Researcher: A phenylalanine on a helix marks this site on MtrA, a DNA-binding response regulator from Nitrososphaerota.

The target sequence is: MTIRKILIIDDESDIAFVFKIILEEKGFVANVYNDPFIALSGYKPCYYALVMIDLRLPGMTGFELYNQLRKIDNITKICFLTSSEQFHKQYRSNEFQDFDPNLFIQKPVEITVLIDKITKIIEM

The starting nanobody is: QVQLQESGGGLVQAGGSLRLSCTASGRTSSIRAMGWFRQAPGKEREFVATVAWSDGSTDYADSVKGRFTISRDNAKNTVYLQMNSLKPEDTAVYYCAAYSLDKLTIGAGWNYWGQGTQVTVSS

Predicted structure:
Amino acid sequence: MTIRKILIIDDESDIAFVFKIILEEKGFVANVYNDPFIALSGYKPCYYALVMIDLRLPGMTGFELYNQLRKIDNITKICFLTSSEQFHKQYRSNEFQDFDPNLFIQKPVEITVLIDKITKIIEM
Amino acid sequence: QVQLQESGGGLVQAGGSLRLSCTASGRTSSIRAMGWFRQAPGKEREFVATVAWSDGSTDYADSVKGRFTISRDNAKNTVYLQMNSLKPEDTAVYYCAAYSLDKLTIGAGWNYWGQGTQVTVSS
């Protein structure tokens, strides 16, 4: 039996704290980093079932963090947290064209929708 | 519904200490986290500290780490903020907040707020 571990990288620490609480109530183990550089330096390849990256981070974008993680881990599932207003507009940019739209989760999100989306991503 | 009541604010000299309390009433069984936020004049409200209701794990804003301690008393539905080594820049209205599962979304912020208590740190 393996408890599924989720990494959350989001500089809004109060919101990330709530994501962690809810995911743990649903049976996951969740770790949070608020600083993308610290997250990258402490990253354990092939350890998490899912990495959730906020697209806006201090000092780098979520896409830049994704690219850095993929240099050391090309297996772990990664999804993105984004604002609701930017979701479809940013999907049409060159950076978004390489990603399945189901890998983007718009905040705010209903708890049941969140759990369904991440479960489907993990089980791919 | 959850109602939050803060107490313990006041005037204190720089370097001093103050202890804030916040008691939750109403439908408190759905509370999952409580925390403190603050808003200084002319600034946006900022996160200060949180505590998870189930296991007591905590998180702090960098500006208060090592000086502030959040704690909880689940039997009294109360959280405390111990503020030590206070600085004039800690002057703000401090708000207690709660996250409760009677709101079915996450990512929109915390769903219950107190009325705020003034903390003033003189130099």

How do they meet?

Modeller: All structures and outcomes here are computed, not measured. Numbering runs sequentially along each chain, without an antibody scheme. The binder's CDR2 covers target F17, its framework F37 and F47 lie against target D14, and its R32 forms a salt bridge with target E25. CDR3 reaches from target V18 to the target loop spanning K107 to E110. Each variant is compared with its parent, the best design so far.

Researcher: What's the predicted outcome of Y99Q?

Modeller: A large reduction in binding. Y99 in CDR3 rests against target V18, and with glutamine the binder has no reliable placement. A flexible polar side chain probably substitutes poorly for a ring on this nonpolar surface.

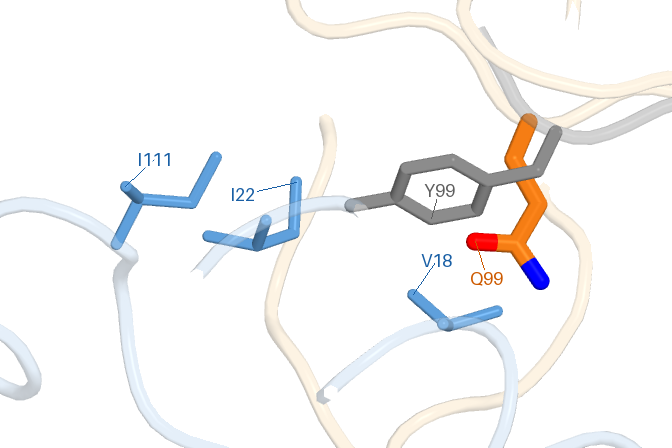
Y99Q near target V18, I22 and I111, with the old side chain gray, the new one orange and target residues blue. Throughout, dashed lines are the polar contacts of just the one model drawn; only those that persist from model to model count as bonds in the text.

Researcher: Is the Y99W, K103R, G107A variant likely to gain or lose affinity?

Modeller: Likely to lose a great deal. In the parent's CDR3, Y99 meets target V18, K103 has no lasting contact, and G107 grazes target I15, F19, K107 and P108. The variant's pose is uncertain. Crowding at 99 or 107 is plausible, but no mutation can be singled out.

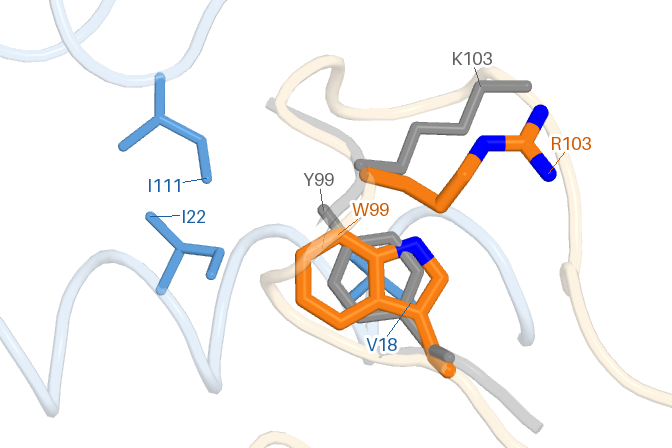
Y99W and K103R, with target V18, I22 and I111.

Researcher: Could S54R, T105L and N111A together boost binding?

Modeller: No, predicted binding stays level. In CDR2, R54 gains a salt bridge to target E25. In CDR3, L105 meets target V109 and E110 as threonine does, and position 111 stays out of contact. Binder W110 also gains a hydrogen bond to target D14, so the contacts leave the flat result unexplained.

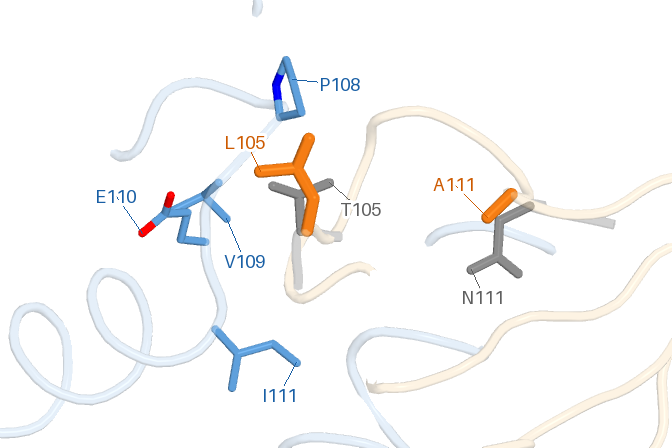
T105L and N111A, with target P108, V109, E110 and I111.

Researcher: Does K103Y give the target a stronger partner than the parent?

Modeller: No, an equivalent one is predicted. Neither lysine nor tyrosine at this CDR3 position engages the target steadily, which probably explains the indifference.

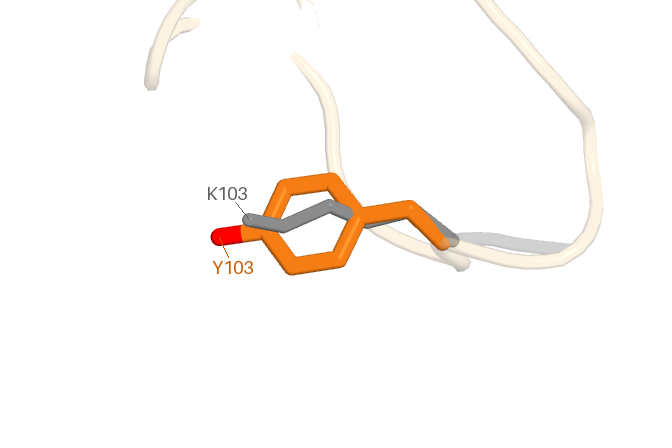
K103Y, with no target residue near enough to draw.

Researcher: If the parent acquires K103I, T105I and G107L, which way does binding move?

Modeller: Sharply downward, in the prediction. The parent's T105 lies against target V109 and E110, its G107 skims the target, and its K103 is free. The variant cannot be placed with confidence. Leucine may not fit where glycine sits, though the mutations are not separated.

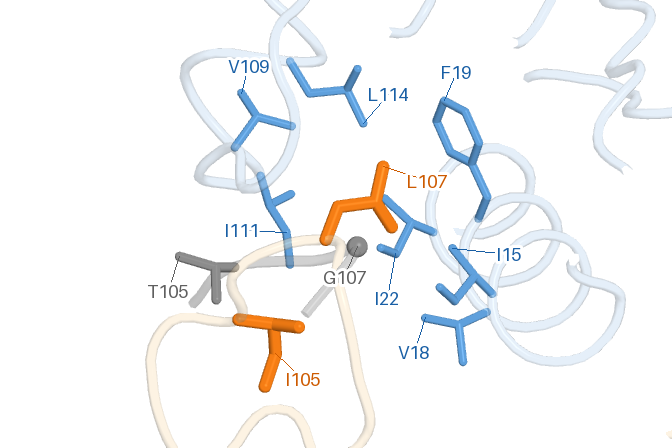
G107L and T105I, with target residues including I15, F19 and V109.

Researcher: Is L101I better, worse or the same for binding?

Modeller: Predicted to be about the same. L101 in CDR3 brushes target I22, E25 and I111, while isoleucine settles against that I111. Exchanging similar hydrophobic side chains seems to matter little here.

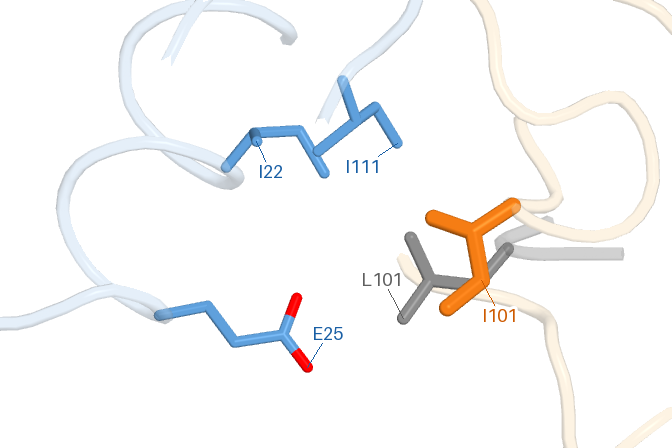
L101I beside target I22, E25 and I111.

Researcher: What does T58P do to binding?

Modeller: No meaningful shift is predicted. Threonine and proline at this CDR2 position both just graze target F17. Binder D55 no longer sits near the like charge of target E24, but that brings no evident benefit.

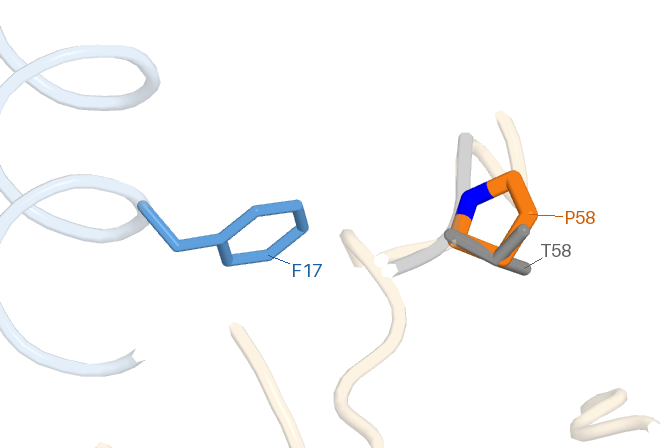
T58P beside target F17.

Researcher: Should we expect D59Y to gain or lose affinity?

Modeller: Expect it to lose affinity. D59 in CDR2 lies against target F17. Tyrosine might seem a natural partner for that ring, but the variant has no dependable pose, so the contacts give no reason.

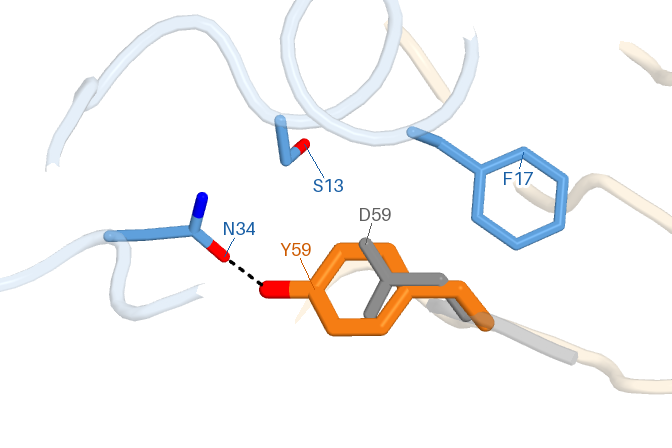
D59Y with target S13, F17 and N34.

Researcher: Could L104N strengthen binding?

Modeller: Yes, predicted binding improves, and this variant replaces the starting design as parent. Both residues make the same backbone hydrogen bond from CDR3 to the backbone of target I111, so the contacts don't explain the gain. Asparagine may better suit the loop's shape or its exposure to water.

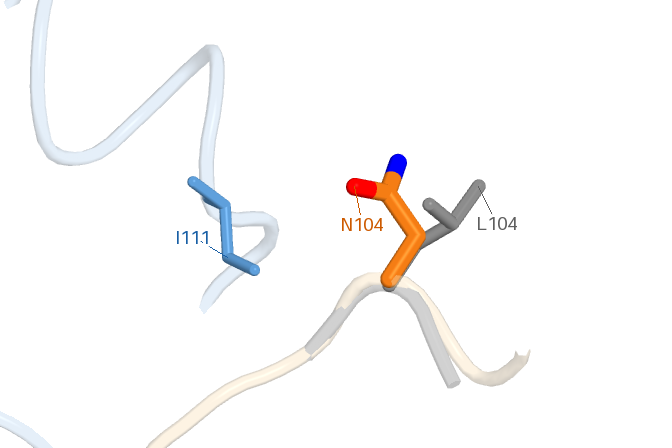
L104N beside target I111.

Researcher: Does adding T105L make a stronger partner?

Modeller: Yes, a stronger one is predicted, and the parent now carries L104N and T105L. Leucine keeps threonine's contacts with target V109 and E110 and also reaches target P108, plausibly covering more of the loop's nonpolar surface. The earlier variant containing T105L comes out level, so its benefit may depend on the accompanying residues.

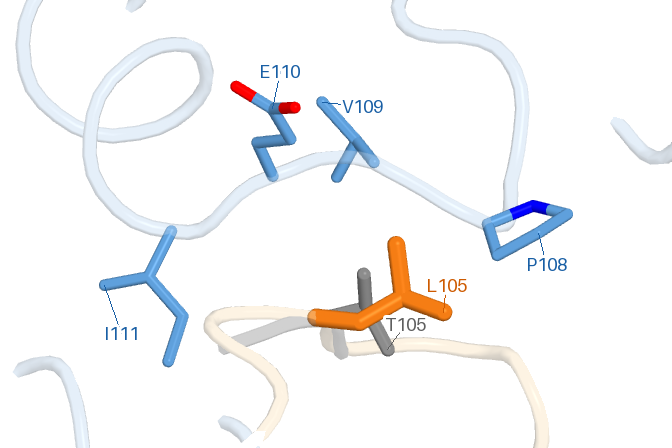
T105L against target P108, V109, E110 and I111.

Researcher: If this parent acquires D59Y, where does binding go?

Modeller: Downward, by prediction, so D59 stays. Where aspartate meets only target F17, tyrosine adds contact with target S13 and a hydrogen bond to target N34. Binder W110 also gains its bond to target D14. These additions don't explain the loss, but tyrosine fares worse in both backgrounds, perhaps because its rigid bulk is awkward here.

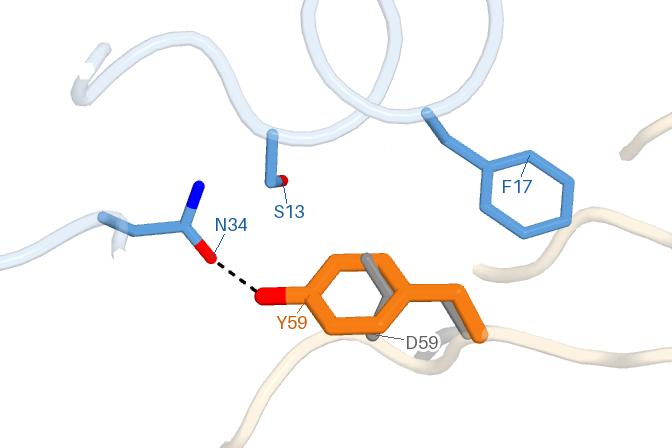
D59Y in the updated parent, with target S13, F17 and N34.

Researcher: How does A52G compare with the parent?

Modeller: About the same in predicted binding, so it is not kept. A52 in CDR2 sits against target F17 and I21, which glycine hardly reaches, while binder W110 gains the hydrogen bond to target D14. The methyl group appears dispensable.

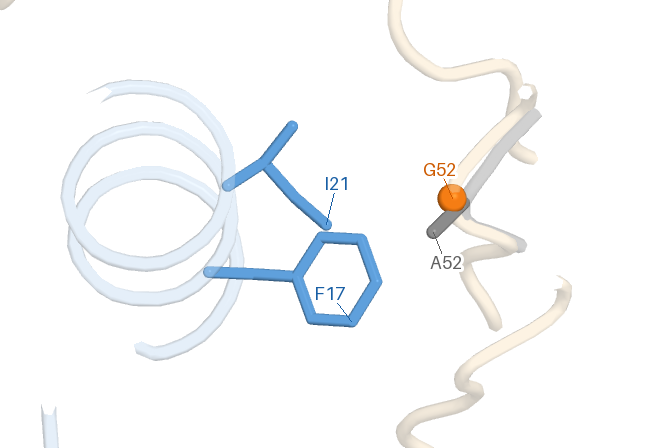
A52G beside target F17 and I21.

Researcher: What's the outcome of S54R, N104L and L105I?

Modeller: A predicted reduction in binding. Position 54 has no stable contact before or after. L104 keeps the backbone pairing with target I111 but lacks a further hydrogen bond that N104 makes to that backbone in this parent. I105 holds target V109 while losing target P108 and E110. Undoing both earlier gains probably accounts for the drop, though their shares are unknown.

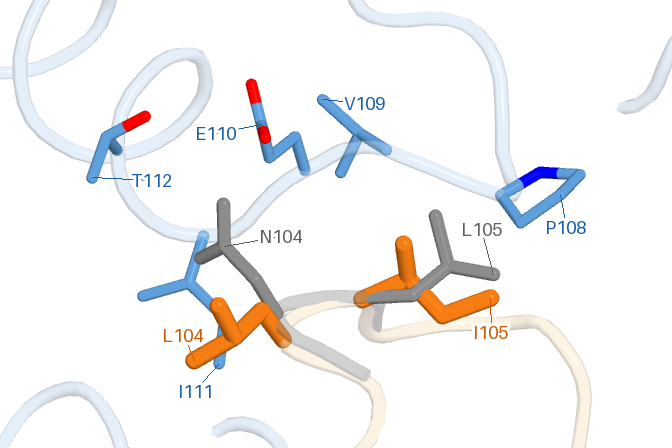
L105I and N104L along target P108 to T112.

Researcher: Is the S54R, D59L, G107S variant likely to gain or lose affinity?

Modeller: Likely to gain, and all three mutations pass into the parent. R54 forms a salt bridge with target E25, where serine has no partner. L59 keeps target F17 and adds target S13, and leucine plausibly suits the aromatic ring better than a charged aspartate. S107 still grazes target K107 and P108, but no longer I15 or F19.

CDR3 contacts also shift. N104 settles against target E110 and I111, and W110 bonds to target D14, while Y99, I106 and A108 lose touch with target I22, V18 and P108 respectively. No single mutation can take the credit.

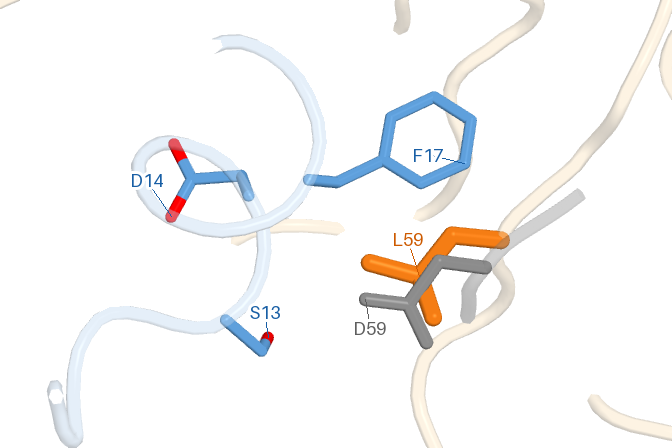
D59L with target S13, D14 and F17.

Researcher: Could T50I, R54L and W110F boost binding?

Modeller: No, predicted binding falls steeply. In CDR2, I50 keeps target F17 and adds target D14, while L54 gives up the salt bridge to target E25. In CDR3, F110 retains target V18 but loses tryptophan's packing and hydrogen bond with target D14, and N104 loses target E110. Phenylalanine has no ring NH to donate, so the target's aspartate may be left unsatisfied among nonpolar groups, though this cause is not isolated.

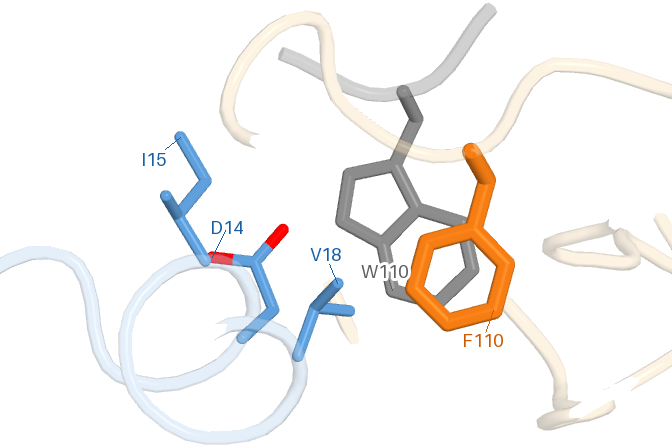
W110F with target D14, I15 and V18.

Researcher: Do S57V, N104R and I106V give the target a stronger partner?

Modeller: No, a far weaker one is predicted. Position 57 in CDR2 skims target F17 either way. R104 loses asparagine's contacts with target E110 and I111, including the backbone bond. I106 nestles among target F19, I22, I111 and L114 and pairs with the backbone of target V109, whereas V106 meets only target E110. Contacts shift in all three CDRs, suggesting that the binder slips as CDR3 loses its hold, with the blame unresolved among the mutations.

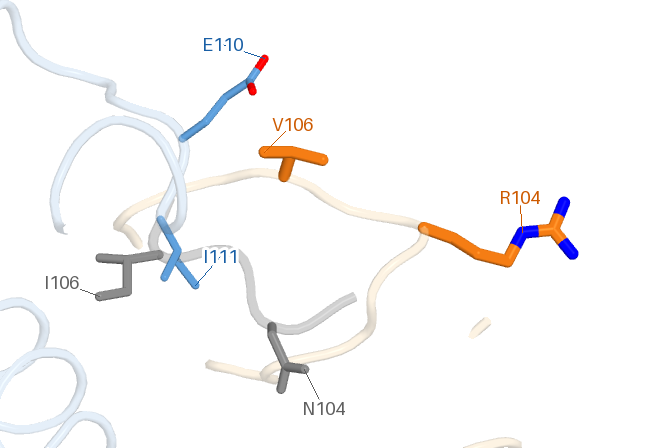
I106V and N104R near target E110 and I111, with the old binder laid onto the new pose.

Researcher: Which design is best overall?

Modeller: The one carrying S54R, D59L, L104N, T105L and G107S. It is predicted to bind far better than the start, with a confidently modelled interface.

Its sequence is: QVQLQESGGGLVQAGGSLRLSCTASGRTSSIRAMGWFRQAPGKEREFVATVAWRDGSTLYADSVKGRFTISRDNAKNTVYLQMNSLKPEDTAVYYCAAYSLDKNLISAGWNYWGQGTQVTVSS

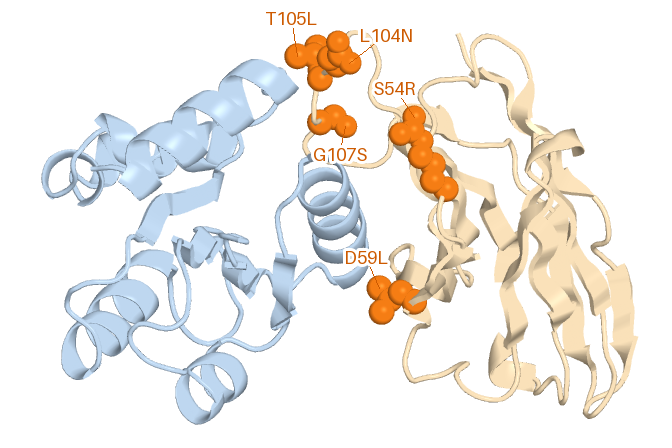
The final complex, with the target pale blue, the binder pale orange and side chains that differ from the start as orange spheres.

Researcher: What does this target want from a binder?

Modeller: The predictions favor a CDR3 that pairs with the backbone of target V109 and I111 and seats I106 among target F19, I22, I111 and L114. Asparagine at binder 104 and leucine at 105 have the clearest support, since each helps as a single mutation. Binder Y99 is preferred to glutamine against target V18, and binder W110 offers target D14 both a ring and a hydrogen bond donor.

The favored design also covers target F17 with T50, A52 and L59, and meets target E25 with the positive charges of R32 and R54. Support for binder R54, L59, I106 and W110 comes only from contacts and combined mutations.

The predictions argue against tyrosine at binder 59 and, less directly, against leucine at 107, arginine at 104, or smaller side chains at 106 and 110. Extra contacts alone do not guarantee better predicted binding.